The target was a dinitrogenase iron-molybdenum cofactor biosynthesis protein from Thermodesulfobacteriota.

Target sequence: MTRKTIAVPSMHPGGLDAMRAGHFGHCDVFTLVSVENNEIKDITIVENPPHTQGGCIGPVNTLYSNGAHALIVGGIGMRPLMGFRQYGIDVYYGPQGETVREVVDLLLRGELELIGDHQVCGGGGRMM

Starting nanobody, numbered sequentially along the chain: EVQLVESGGGLVQPGGSLRLSCAASGRTSSITMMGWFRQAPGQEREFVALILVGAGLTDYSDSAKGRFTISRDNAKNTVYLQMNSLKPEDTGVYFCAATLWGYSVFSYWGQGTQVTVSS

Predicted structure:
């Protein structure tokens, strides 16, 4: 039995019906989606601290300290990506235009790919 | 339940160096991130540097990059800020801060140590 927490950068107010934020570090909140047996079980909304308090690395700590196992983004810088990798948090590329629920469902169906190093060029990285 | 004590501040001429220390005590095993902030009179407290305790990654404000280095001694629960090439603009009270597991923001702060850069 494995319960996983999937983080999704989200527009306010967050939640499953919220639209995703395009960039990892510039979202209003993070929606943390608890998944077990390929089913969504629960959600938690975590505020994203002001980016003026820690550059691009602060949100890495935010997700780590709140128990995230995976993250779905539309774009991410190399330094945050390295931080997530060091913490063992998998980072997936999610297509634009979906709600939190939609992109989590894609992940659960195995339709998203891990972000590679060449995809970290300032939001909207290359598709695999 | 976490206490932070800064030291190492002082008066230095422009171009000089200082090394600040911040010793953490209490529930230090719960600390996930530590950092340095500074505040000049009449100004808002501003970010200087941070370090992720587990991953060891660091980040800096634009004004600190290339001149300041944050580091941590895990065995002593102490973070350092090596400040080189100091400028009068660096004058202020420097605060150590920490974030604990389960939190998103710096919630524990030291008393601050004064740094004065003046000819």
């Amino acid at each position: 039995m494995t319960r996983k927490t999937i983080a999704v950068p989200s527009m306010h107010p967050g939640g499953l019906d919220a639209m995703r934020a395009g960039h990892f570090g510039h979202c209003d909140v993070f929606t943390l989606v608890s998944v077990e047996n390929n089913e969504i079980k629960d959600i938690t909304i975590v505020e994203n601290p002001p980016h003026t308090q820690g550059g691009c690395i602060g949100p890495v700590n935010t997700l780590y300290s709140n128990g995230a196992h995976a993250l779905i983004v539309g774009g991410i810088g190399m330094r945050p990506l390295m931080g997530f990798r060091q913490y063992g948090i998998d980072v997936y590329y999610g297509p634009q235009g979906e709600t939190v629920r939609e992109v989590v469902d894609l992940l659960l169906r195995g339709e998203l790919e891990l972000i590679g190093d060449h995809q970290v060029c300032g939001g909207g990285g290359r598709m695999m | 339940e976490v206490q932070l004590v800064e030291s190492g501040g002082g008066l230095v001429q422009p171009g000089g160096s200082l090394r600040l220390s911040c010793a953490a005590s209490g529930r230090t095993s719960s600390i996930t991130m530590m950092g340095w902030f500074r505040q000049a009179p009449g100004q808002e407290r501003e970010f200087v540097a941070l370090i992720l305790v587990g991953a060891g990654l660091t980040d800096y404000s634009d004004s600190a990059k290339g001149r300041f280095t944050i580091s941590r001694d895990n065995a002593k629960n102490t973070v350092y800020l090596q400040m080189n090439s100091l400028k009068p603009e660096d004058t202020g009270v420097y605060f150590c801060a920490a974030t604990l597991w389960g939190y998103s923001v710096f919630s524990y702060w030291g008393q601050g140590t004064q740094v004065t850069v003046s000819s």

All structures and binding effects described here were predicted by computation, not measured in a laboratory.

In the model, V105F appeared to leave the nanobody better at binding the target. The CDR3 valine had rested against target P49, and phenylalanine kept that contact while reaching target E47, probably because its broad ring covered more surface. Nearby, binder S104 traded its packing on P49 for a hydrogen bond to target N66. This mutant became the current lead.

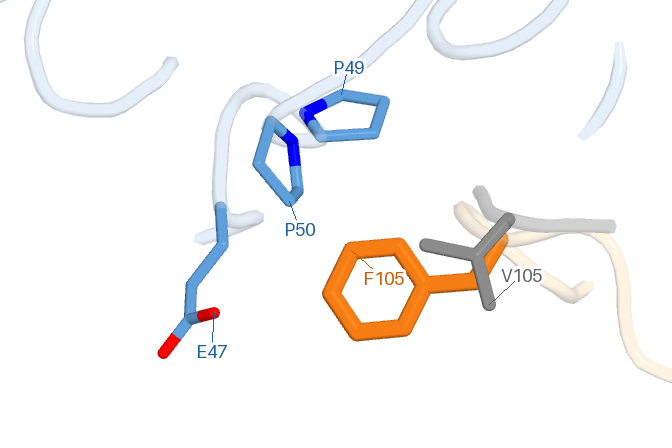
V105F near target E47, P49 and P50, with the old side chain in gray, the new one in orange and target residues in blue. In every panel, a dashed line is a polar contact in that particular model; the text follows the consensus of the predictions, so the two can differ.

Once W101L was introduced, the predicted interaction weakened. The CDR3 tryptophan had lain across target Y64, S65 and G67, whereas leucine only grazed Y64 and S65. A smaller hydrophobic side chain apparently could not replace the wide, flat indole, so W101 stayed.

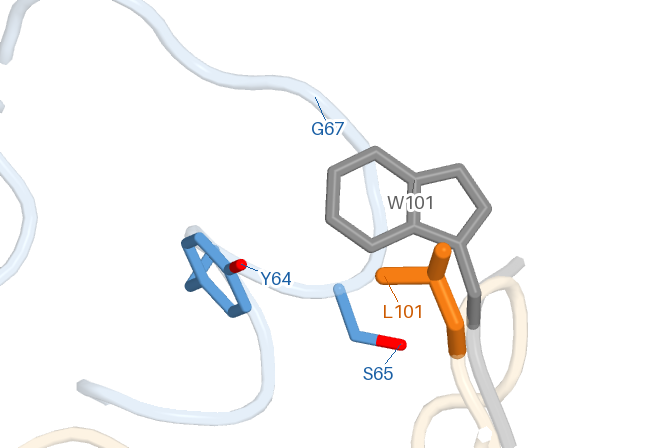
W101L with target Y64, S65 and G67.

Adding V53I was expected to make binding no different. Both valine and isoleucine at this CDR2 position only brushed target Y87, so the extra carbon seemed to find nothing to bury against. The current lead was kept.

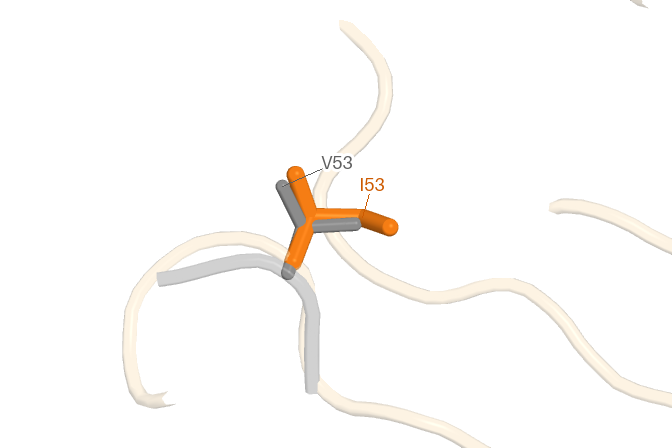
V53I, with no target residue close enough to be drawn.

L52H+T58A+L100P rendered the binder far less potent in the prediction, and no reliable complex emerged. In CDR2, L52 had nestled among target I57, V60, N61 and Y87, and the T58 backbone had hydrogen-bonded to target R79. L100 in CDR3 had hardly met the target. A polar histidine in a largely hydrophobic patch was a plausible cause, as was a proline constraining CDR3, but the effects could not be separated. None was retained.

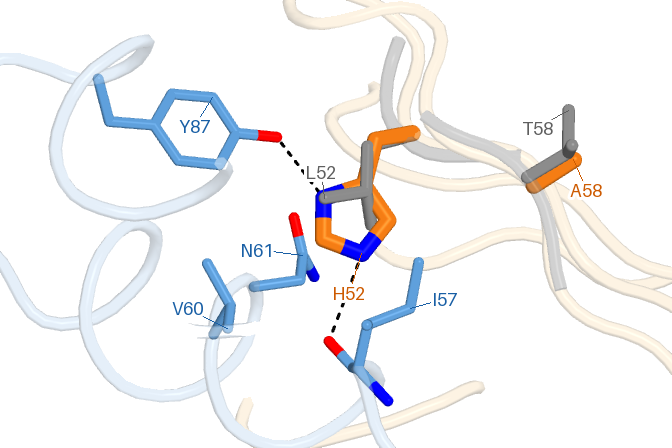
L52H and T58A with target I57, V60, N61 and Y87.

The G102L mutant was predicted to bind far less tightly than the current lead and could not be placed on the target with confidence. This CDR3 glycine had formed a backbone-to-backbone hydrogen bond with target S65. So close an approach probably left too little room for leucine, and glycine was kept.

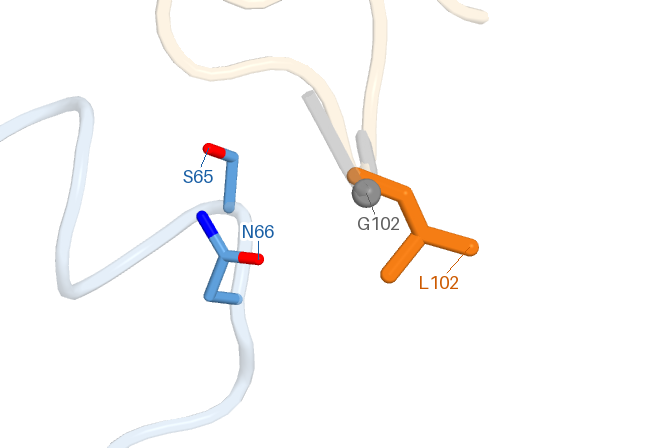
G102L with target S65 and N66.

L57H+D59W+Y103T appeared to leave the modelled binder much worse at binding, with no dependable binding arrangement. In CDR2, L57 had packed against target I57, while D59 had touched target G54 and I57 and formed a salt bridge with R79. The Y103 backbone in CDR3 had hydrogen-bonded to target S65. Replacing a charge partner with bulky tryptophan may have hurt, although no mutation was isolated. The set was discarded.

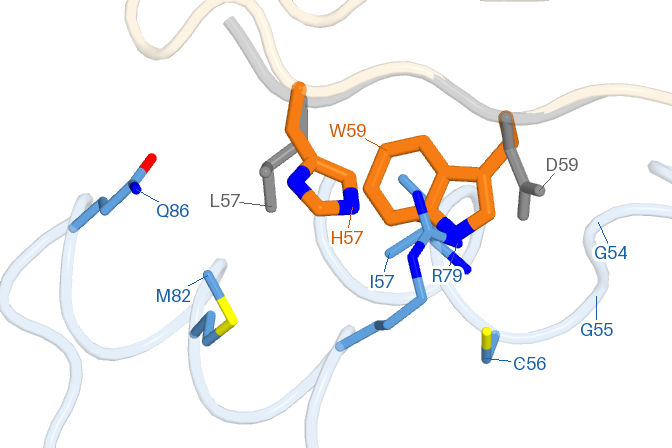
D59W and L57H overlaid on the earlier design's pose, with target residues including G54, I57 and R79.

With A55P+G102A+F106M introduced, the computed interaction persisted essentially unaltered. In CDR2, proline kept alanine's packing on target Q86 and Y87 but lost the backbone hydrogen bond to Y87. A102 preserved the bond to target S65, suggesting room for a methyl group there, and neither residue at CDR3 position 106 made lasting contact. Elsewhere the D59 salt bridge disappeared while binder M33, F47 and L57 gained contacts, so gains and losses may have cancelled. The current lead stood.

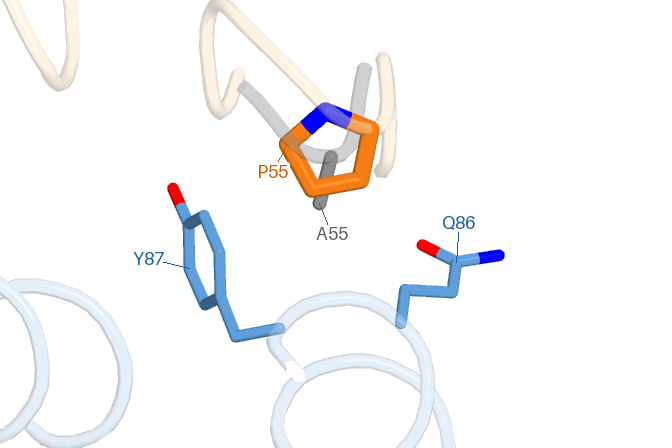
A55P with target Q86 and Y87.

Adding L57M was expected to make binding tighter. Leucine had reached only target I57, while methionine also packed against R79, M82 and G83 on a target helix. Its longer, flexible chain probably followed a surface that branched leucine could not cover. Binder F47 also gained contact with target G55, and S104 lost its bond to target N66. L57M was carried forward.

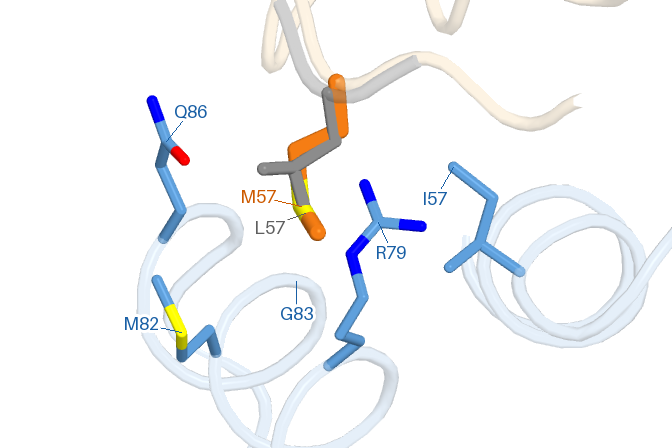
L57M with target I57, R79, M82, G83 and Q86.

T99V rendered the binder more potent in the model. The CDR3 threonine had grazed target N61, and the similarly shaped valine grazed N61 and S65, too small a difference to explain the result. Swapping a hydroxyl for a methyl may have settled the loop, since binder S104 recovered its contacts with target P49 and N66. This mutant became the current lead.

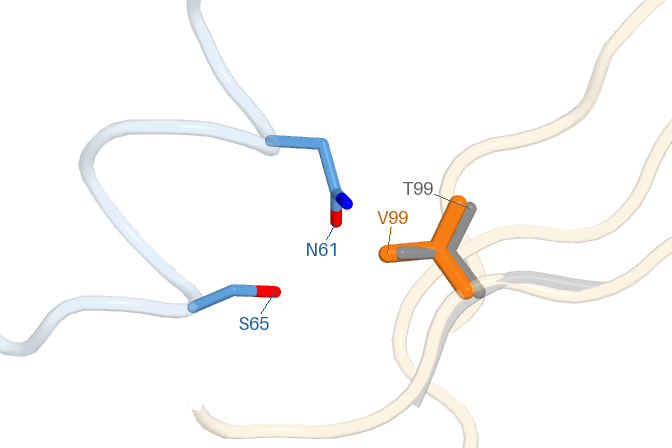
T99V with target N61 and S65.

The Y103G mutant was predicted to bind about as tightly as the current lead. Tyrosine had made only glancing contact with target S65 and N66, and glycine hydrogen-bonded to both through its backbone. The ring therefore seemed dispensable, but the new bonds brought no clear benefit and the mutation was not adopted.

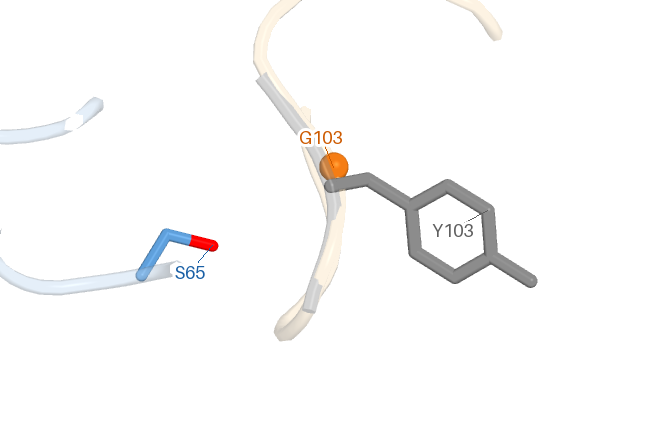
Y103G with target S65.

In the model, W101K appeared to leave the nanobody worse at binding. Lysine gave up tryptophan's packing on target Y64, S65 and G67 and merely skimmed S65. New backbone hydrogen bonds from binder L100, G102 and Y103 to S65 did not compensate, and binder T32 lost its bond to that serine. As with leucine, the missing aromatic surface was the likely cause, so W101 remained.

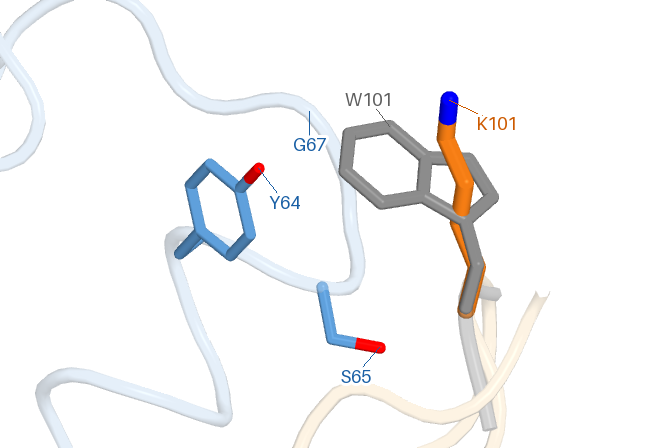
W101K with target Y64, S65 and G67.

After V53L was introduced, the predicted interaction stayed about the same. Leucine, like valine and isoleucine, scarcely reached target Y87, and the loss of binder F47's contact with target T52 had no evident cost. Position 53 seemed peripheral, and valine was kept.

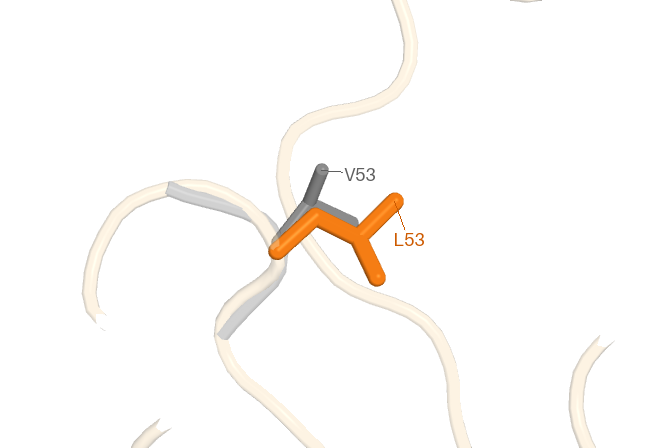
V53L, with no target residue near enough to be shown.

Adding T32L+L52Y+Y103L was expected to make binding much weaker, and the model settled on no credible complex. T32 in CDR1 had hydrogen-bonded to target N61 and S65 and packed on Y64, and leucine lacked the hydroxyl for such bonds. Tyrosine may also have crowded the site L52 occupied against target I57, V60 and N61, whereas Y103 had made little contact. The cause could not be assigned, and all three were dropped.

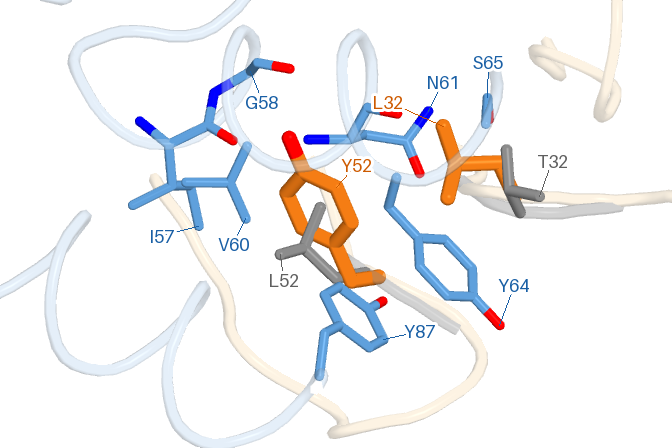
L52Y and T32L overlaid on the earlier design's pose, with target residues including I57, V60, N61, Y64 and S65.

L50I+G102Y+S104L rendered the binder far less potent by prediction, leaving its placement uncertain. L50 in CDR2 had packed on target G54 and I57, while S104 had touched target P49 and hydrogen-bonded to N66. Since G102L alone had a similar effect, a large ring beside target S65 was a reasonable suspect, though the other mutations could have contributed. The current lead was unchanged.

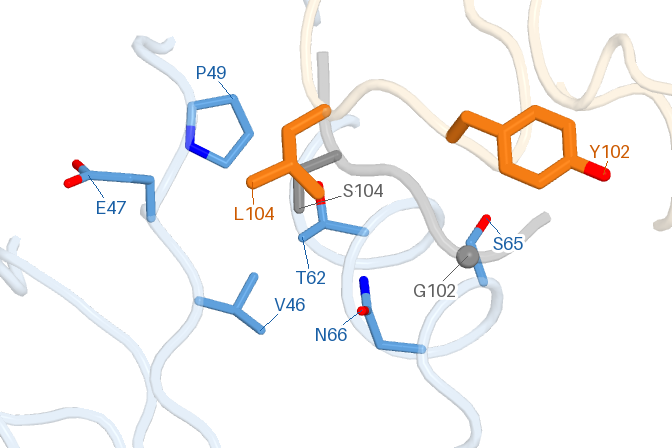
S104L and G102Y with target residues including P49, T62, S65 and N66.

The M33Y mutant was predicted to bind much less tightly than the current lead and yielded no trustworthy pose. The CDR1 methionine had packed against target N61. A wide, rigid ring probably could not fit against this helix where a flexible chain had, so M33 was retained.

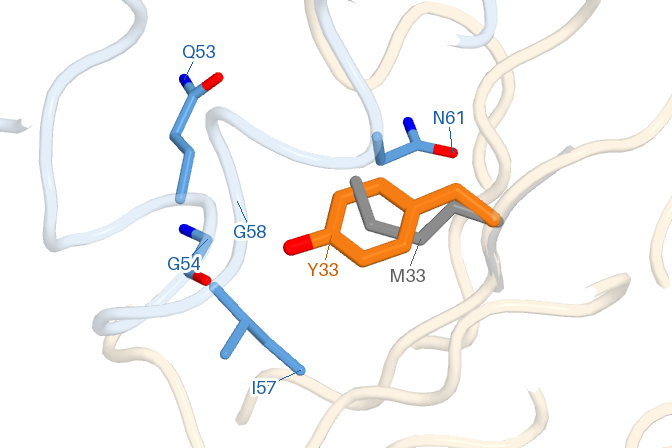
M33Y with target Q53, G54, I57, G58 and N61.

T32S+L100W+F105M appeared to leave the modelled binder far worse at binding. S32 kept the hydrogen bond to target N61 but lost threonine's contacts with Y64 and S65. W100 found no stable partner, where leucine had grazed S65, and M105 met target P50 in place of E47 and P49. Binder W101 and S104 also lost contacts, despite new CDR3 hydrogen bonds to target S65 and N66. The reduced packing probably mattered, but no single mutation could be blamed, and none was kept.

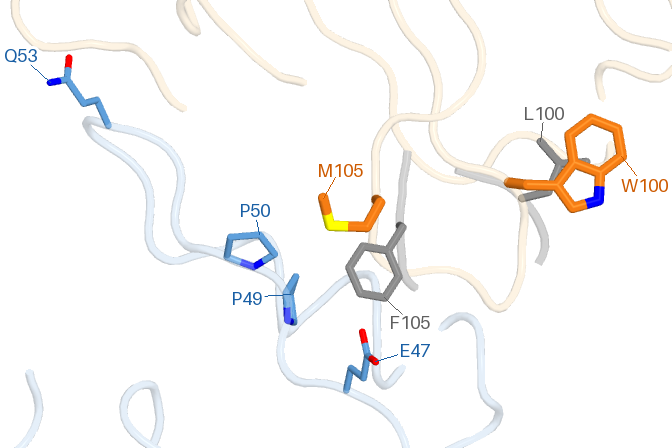
F105M and L100W with target E47, P49, P50 and Q53.

Once L52S was introduced, the predicted interaction weakened sharply. Serine lost leucine's packing on target I57, V60 and N61 and only brushed Y87, while binder G54 and S104 lost hydrogen bonds to target Y87 and N66, respectively. The small polar side chain likely left a hydrophobic patch uncovered. Together with the combinations containing histidine or tyrosine, this suggested a need for a medium-sized nonpolar residue. L52 stayed.

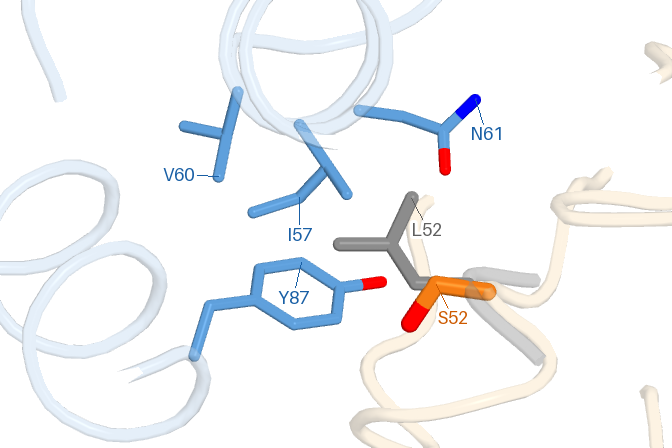
L52S with target I57, V60, N61 and Y87.

Adding G54F+A55I+Y103G was expected to make binding tighter. In CDR2, F54 packed on target Y64, and I55 extended alanine's contact with target Q86 and Y87 to G83. Both positions gave up backbone hydrogen bonds to Y87, and binder F47 and M57 shed some packing. G103 hydrogen-bonded through its backbone to target N66, which tyrosine had only grazed. Because Y103G alone had made little difference, the gain probably came from added hydrophobic surface in CDR2, though F54 and I55 could not be credited separately. All three were carried forward.

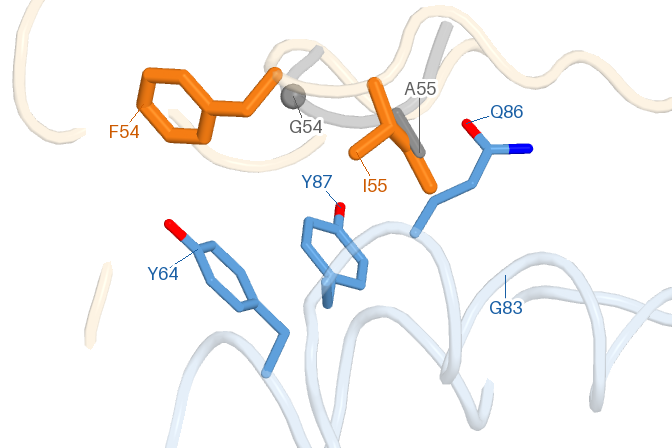
A55I and G54F with target Y64, G83, Q86 and Y87.

That mutant, G54F+A55I+L57M+T99V+Y103G+V105F relative to the start, was the best design overall. It had a confidently modelled interface and was predicted to bind far better than the starting nanobody.

Final sequence: EVQLVESGGGLVQPGGSLRLSCAASGRTSSITMMGWFRQAPGQEREFVALILVFIGMTDYSDSAKGRFTISRDNAKNTVYLQMNSLKPEDTGVYFCAAVLWGGSFFSYWGQGTQVTVSS

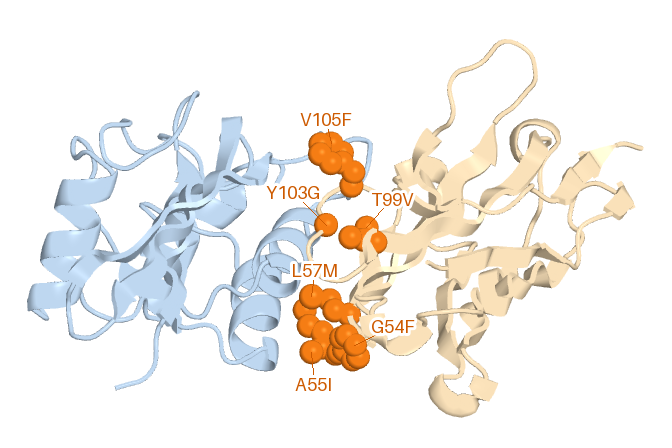
The final complex, with the target in pale blue, the binder in pale orange and side chains that differ from the start as orange spheres.

Taken together, the predictions favored close hydrophobic coverage of the target helix running through I57, V60, N61 and Y64, and of the helix bearing M82, G83 and Y87. On the binder, that meant leucine at 52, flexible methionines at 33 and 57, and the pairing of aromatic F54 with branched I55. In CDR3 they favored tryptophan at 101 over target Y64 to G67, phenylalanine at 105 over target E47 and P49, and valine over threonine at 99. Binder position 102 suited glycine, or possibly alanine, which let its backbone meet target S65. Binder T32, bonded to target N61 and S65, and D59, paired with target R79, supplied polar contacts, although neither was tested alone.

The predictions argued against bulk at binder position 102, tyrosine at 33, a small polar residue at 52, and replacing the indole at 101 with leucine or lysine. Aliphatic swaps at 53 and removal of the ring at 103 made little difference. Extra backbone hydrogen bonds did not appear to make up for lost packing on this target.